Our target is the hypervirulence associated protein TUDOR domain-containing protein from Alphaproteobacteria.

Here is its sequence: MTHTLKPGTDVSWRWGAHRAKGRVEQVFTQPVSRTIKGTRVRRNASPEKPAYLVTQPNGGYALKSHSELERLQ

And here is the starting minibinder: SAEFEGLSATTLLEKMEVIAQAVEGLEKEEESEEYRQLMRELRAEMARIFPHLLRALRASTASNKAEMLEKGLEARSEVMRGAQ

Co-folded model of the target and the binder:
Amino acid sequence: MTHTLKPGTDVSWRWGAHRAKGRVEQVFTQPVSRTIKGTRVRRNASPEKPAYLVTQPNGGYALKSHSELERLQ
Amino acid sequence: SAEFEGLSATTLLEKMEVIAQAVEGLEKEEESEEYRQLMRELRAEMARIFPHLLRALRASTASNKAEMLEKGLEARSEVMRGAQ
Repeated sequence: MTHTLKPGTDVSWRWGAHRAKGRVEQVFTQPVSRTIKGTRVRRNASPEKPAYLVTQPNGGYALKSHSELERLQ
Repeated sequence: SAEFEGLSATTLLEKMEVIAQAVEGLEKEEESEEYRQLMRELRAEMARIFPHLLRALRASTASNKAEMLEKGLEARSEVMRGAQ
């Protein structure tokens, strides 16, 4: 997978023995950080290794690197 | 610690999940002094919060206590991975 994901793309990622799901809200190709539930989360994004702000079904957020995500169809 | 007293198991678990998310991002970056300090702080925070999850689950009557504990253990394990 070599293509940057676009806003609106459905994605999943592994969390232990579970899978979480969400939708790409924003794409970053530069280092990015966000405070989520009081904790600073960062990803060292670049054009070669983009990162994404993902909205979960419960309205929560996740900040993920491209390599952490699986595109859903 | 006082910052976690009285919080529900759900709230504590959500916070632990974000801590794990923060650690996962740092583990994929080049190591630096800032990286090592942030990692230590996140691991210390996880160590402080985990006993509160156990307290909250012991007091809870929720039918999904076992699942919540499992998720908490997974988040803690991810954060403490590689710590010695």

All structures and effects on binding are computed estimates, and none has been tested by experiment.

## Candidate 1: E14W

We first assess E14W for binding, and it is predicted to bind less strongly than the start, our running best. The binder's Glu14, in helix 1, forms a salt bridge with the target's Lys37. Tryptophan rests against that lysine and the target's Asn58, but the extra packing apparently cannot repay the lost charge pair.

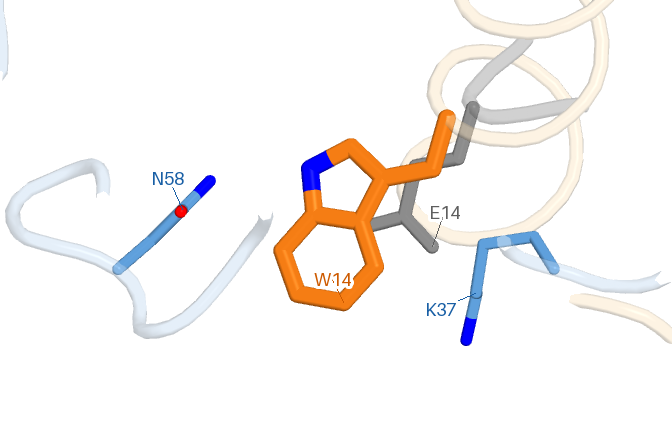
E14W, with the old side chain in gray, the new one in orange, and the target's Lys37 and Asn58 in blue. Dashes in these pictures mark polar contacts in a single prediction; the text counts only contacts that most of the models share.

## Candidate 2: Q21E

If we make the replacement Q21E, the binder is expected to bind less strongly. Its Gln21, in helix 1, lies against the target's Val41 and Ala62 and hydrogen-bonds to the Leu63 backbone, while its own backbone bonds to the target's Arg43. The variant cannot be placed reliably, perhaps because glutamate lacks the amide's hydrogen-bond donor.

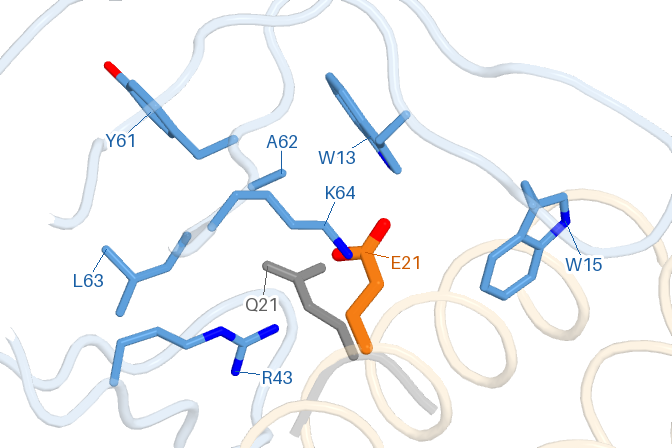
Q21E, among target residues including Arg43, Ala62 and Leu63.

## Candidate 3: I19H

Assuming the binder acquires I19H, the modeled complex is less stable. Ile19, in helix 1, only grazes the target's Thr39, yet histidine leaves the binding mode uncertain. So faint a contact does not explain the loss.

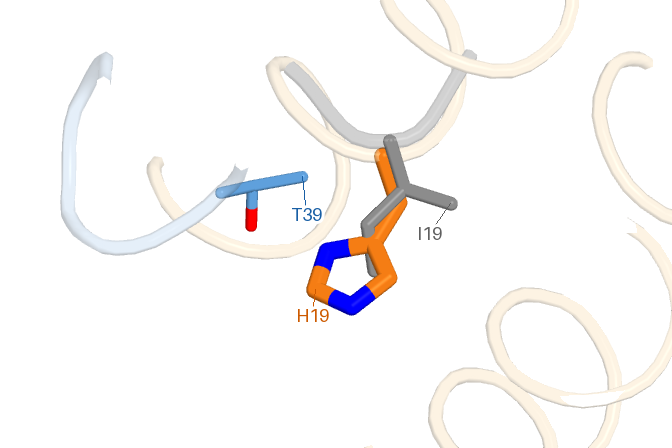
I19H, beside the target's Thr39.

## Candidate 4: G25H

The G25H variant shows far poorer predicted binding. Gly25 of helix 1 sits just within reach of the target's Arg42 and Arg43. With histidine, no convincing arrangement emerges, which suggests there is little room for a ring.

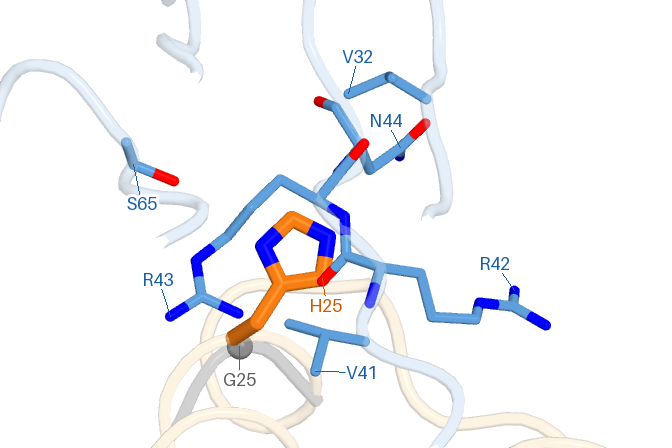
G25H laid onto the earlier design's pose, near the target's Val41, Arg42 and Arg43.

## Candidate 5: E24L

By the model's reckoning, E24L gives a much weaker binder than the running best. Glu24 of helix 1 pairs with the target's Lys64, though it also lies near the target's negative Glu68. Leucine yields no dependable pose, so the salt bridge probably outweighs any repulsion.

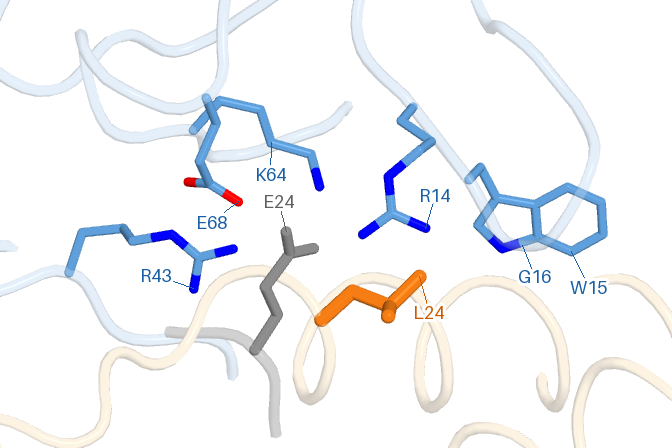
E24L, with target residues including Lys64 and Glu68.

## Candidate 6: K28F

When we assess K28F, its computed binding is weaker than that of the running best. Lys28 of helix 1 leans on the target's Glu68, whereas the variant's placement is unclear. A flexible, positive side chain plausibly suits this acidic neighbor better than an aromatic ring.

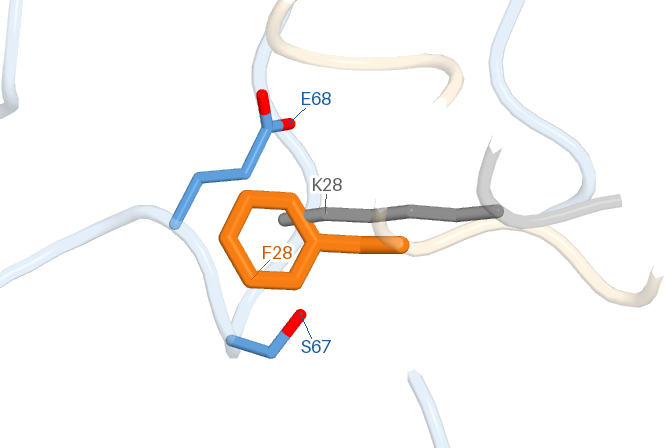
K28F, next to the target's Ser67 and Glu68.

## Candidate 7: V18Q

If we introduce V18Q, the binder is predicted to bind far less strongly. Val18 of helix 1 nestles against the target's Ile36, Lys37 and Thr39. With glutamine, the model finds no trustworthy fit, presumably because a longer, polar side chain disrupts this packing.

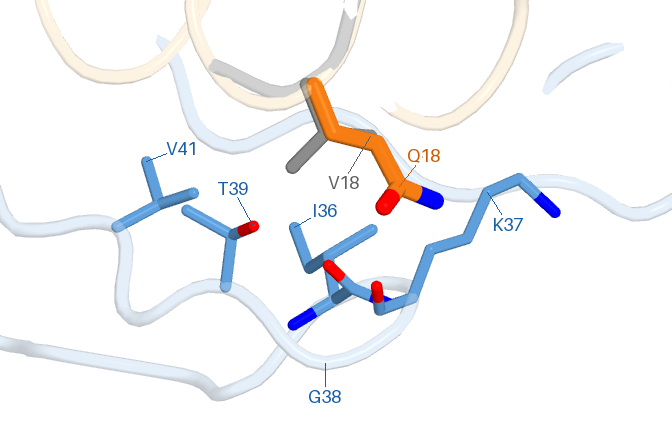
V18Q laid onto the earlier design's pose, near the target's Ile36, Lys37 and Thr39.

## Candidate 8: E74D

Once the binder acquires E74D, the complex is expected to be more stable. Glu74, in helix 3, rests on the target's loop residue Gly16. Aspartate keeps that contact and adds a hydrogen bond to the neighboring Ala17 backbone, so the shorter side chain seems to position the same charge better. We carry E74D forward.

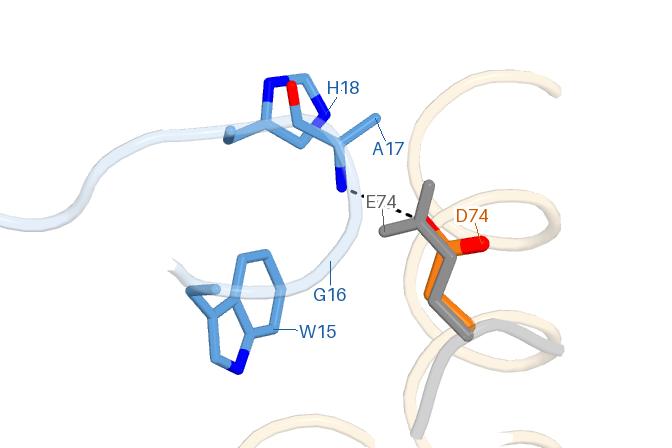
E74D, alongside the target's Trp15, Gly16, Ala17 and His18.

## Candidate 9: E45K

The E45K variant shows far better modeled binding. Glu45, in helix 2, scarcely reaches the target's Thr39. Lysine hydrogen-bonds to both Thr39 and the adjacent Gly38 backbone, although the binder's Lys15 gives up its own bond to Thr39. A long hydrogen-bond donor appears to suit this loop's oxygen atoms, and E45K joins the running best.

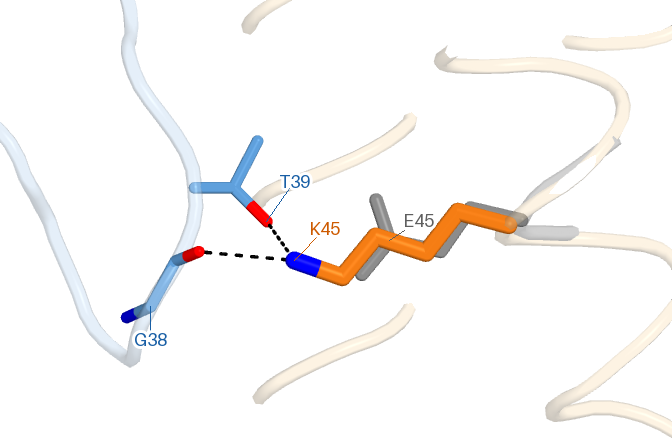
E45K, with the target's Gly38 and Thr39.

## Candidate 10: A59R

According to the model, A59R makes about as good a binder as the running best. Neither side chain at this helix 2 position steadily touches the target. Elsewhere, the binder's Lys28 gains a salt bridge to the target's Glu68, without evident benefit. We keep alanine.

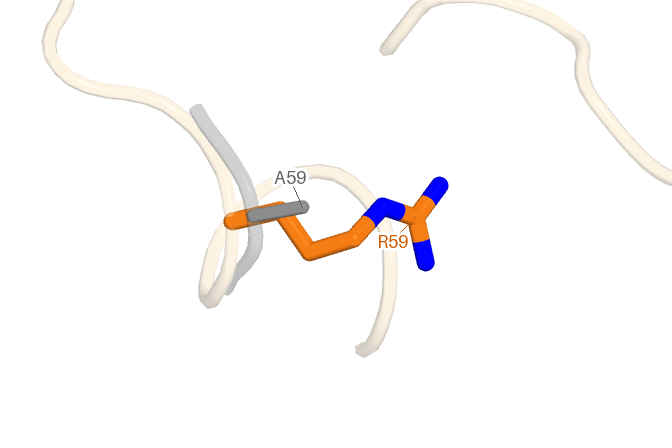
A59R, with no target residue close enough to draw.

## Candidate 11: Q21Y

Assessed for binding, Q21Y is predicted to fall far below the running best. Tyrosine gives up glutamine's hydrogen bonds and its packing against the target's Val41, Ala62 and Lys64, meeting Trp15 and Lys37 instead. The binder shifts: its Ala20 and Glu24 reach Trp15, while its Glu14 and Lys15 let go of Lys37. Taken with Q21E, this suggests the site needs glutamine's size and amide together.

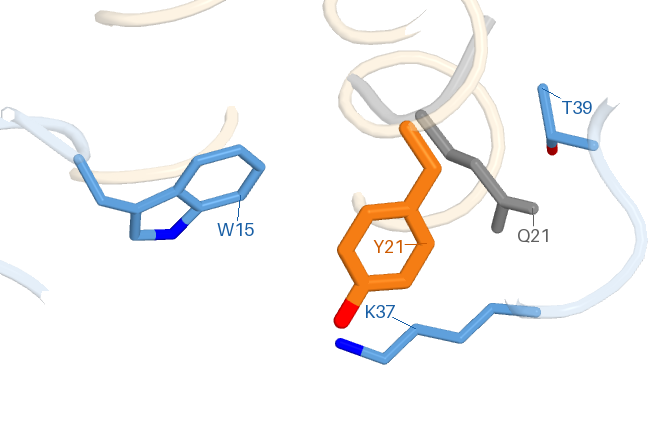
Q21Y, with the old binder laid onto the new pose, near the target's Trp15, Lys37 and Thr39.

## Candidate 12: E70D

If we apply E70D, the binder is expected to bind about as strongly. Glu70, in helix 3, brushes the target's Ala17 and His18, and aspartate forms a hydrogen bond to His18. That bond may merely replace one to water. We keep glutamate.

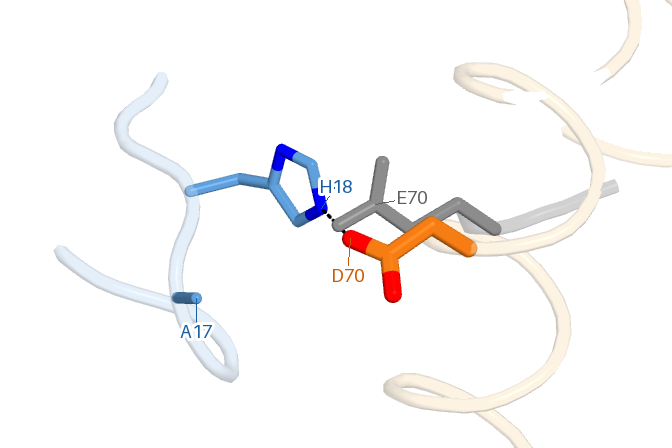
E70D, beside the target's Ala17 and His18.

## Candidate 13: V18L

Assuming the binder takes on V18L, the computed complex is far less stable. Leucine still touches the target's Ile36, Lys37 and Thr39, but contacts rearrange elsewhere. Despite some gains, the binder's Lys45 loses its bond to the target's Gly38, and the binder's Glu14 and Leu38 lose packing. Leucine, like glutamine, is longer than valine, so size probably matters here.

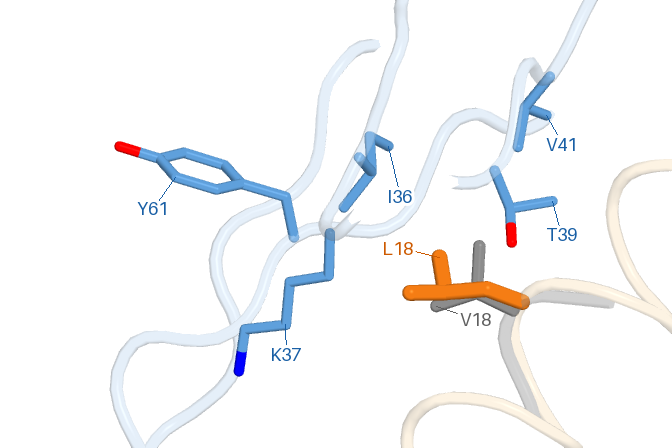
V18L, among the target's Ile36, Lys37, Thr39, Val41 and Tyr61.

## Candidate 14: Y35S

The Y35S variant shows better predicted binding. Tyr35, in helix 2, has no lasting target contact, and serine only skims the target's Arg42. That arginine, however, trades packing with the binder's Leu38 for salt bridges with the binder's Glu29 and Glu34. The binder's Lys28 also pairs with the target's Glu68. Removing the ring may let nearby charges settle together, and we carry Y35S forward.

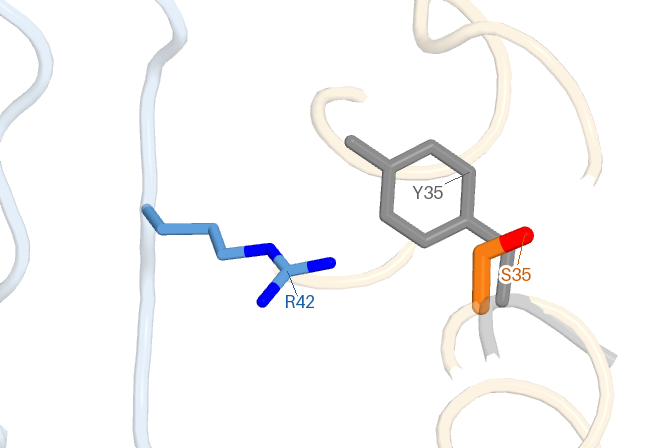
Y35S, near the target's Arg42.

## Candidate 15: E14L

By the model's estimate, E14L gives a much weaker binder than the running best. Leucine loses the salt bridge to the target's Lys37 and makes only glancing contact there and at Trp15. The pose shifts, separating the binder's Gln21 and Lys71 from the target's Val41 and His18, respectively. As with tryptophan, the missing negative charge is the likely cause.

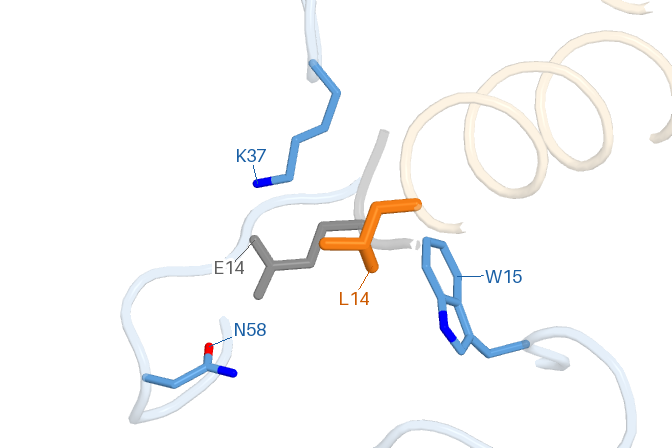
E14L, with the target's Trp15, Lys37 and Asn58.

## Candidate 16: E17I

We assess E17I, and it is predicted to bind more strongly than the running best. Both side chains at this helix 1 position lie against the target's Trp15. The partner is unchanged, but a hydrocarbon plausibly suits an indole ring better than a carboxylate does. E17I joins the running best.

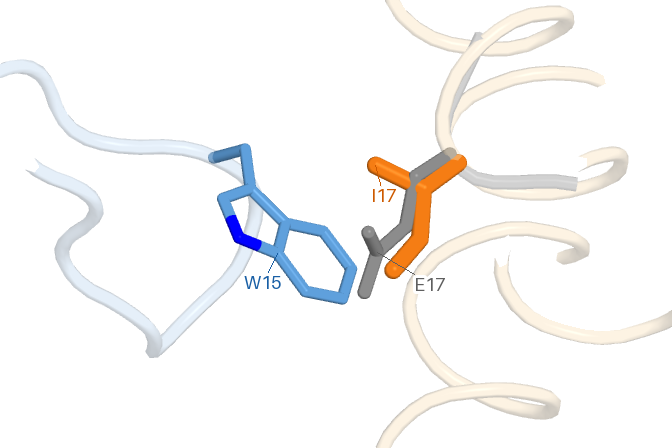
E17I, next to the target's Trp15.

## Candidate 17: G72A

If we make G72A, the binder is expected to bind about as strongly as before. Neither residue at this helix 3 position holds a contact with the target, and alanine's usual preference for helices brings no apparent advantage. Glycine stays.

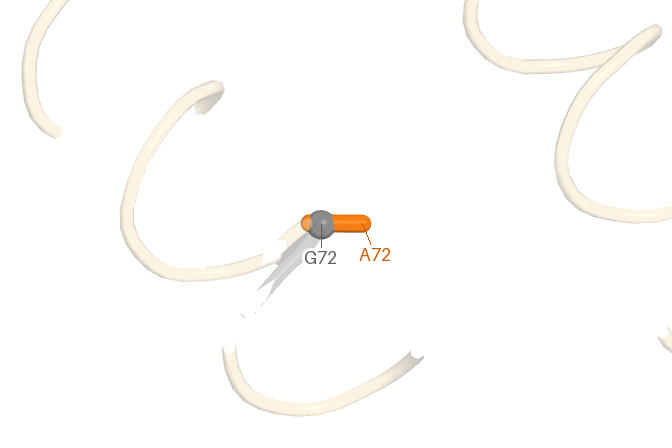
G72A, with no target residue near enough to show.

## Candidate 18: E78N

Supposing the binder acquires E78N, the modeled complex is about as stable as before. Glu78, in helix 3, lightly touches the target's Trp15 and Gly16, while asparagine grazes only Gly16. The binder's Glu70 and Asp74 gain hydrogen bonds to the target's His18 and Ala17, respectively, without a net benefit. We keep glutamate.

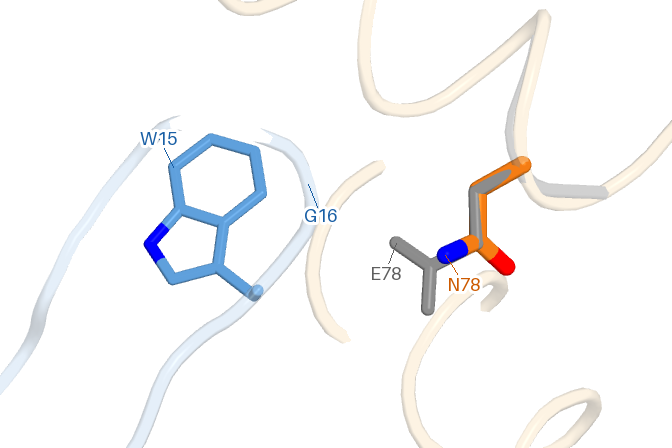
E78N, beside the target's Trp15 and Gly16.

## What the predictions favor

The best design overall carries E17I, Y35S, E45K and E74D. Its interface is modeled with confidence, and it is predicted to bind far more strongly than the start.

Here is its sequence: SAEFEGLSATTLLEKMIVIAQAVEGLEKEEESEESRQLMRELRAKMARIFPHLLRALRASTASNKAEMLEKGLDARSEVMRGAQ

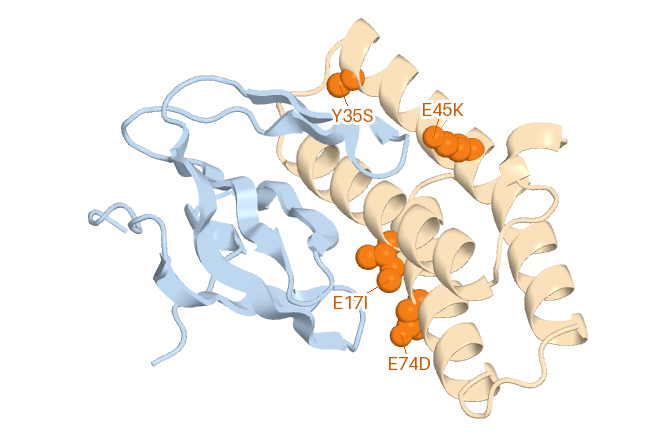
The whole final complex, with the target pale blue, the binder pale orange, and side chains that differ from the start as orange spheres.

So what does this target want? The binder's helix 1 carries most of the interface. There, the predictions favor a compact valine at 18 against the target's Ile36, Lys37 and Thr39, glutamine at 21 for the target's Leu63 backbone, and a hydrophobic isoleucine at 17 on its Trp15. They also favor complementary charges, with glutamates at 14 and 24 facing the target's Lys37 and Lys64, and lysine at 28 facing its Glu68.

Beyond that helix, they favor lysine at 45 to donate hydrogen bonds to the target's Gly38 and Thr39, and a small serine at 35, with acids at 29 and 34 engaging the target's Arg42. Lysine at 71 and a short aspartate at 74 meet the target around His18.

The predictions argue against trading the charges at 14, 24 or 28 for hydrophobic groups, lengthening the side chain at 18, replacing the amide at 21, or putting histidine at 19 or 25.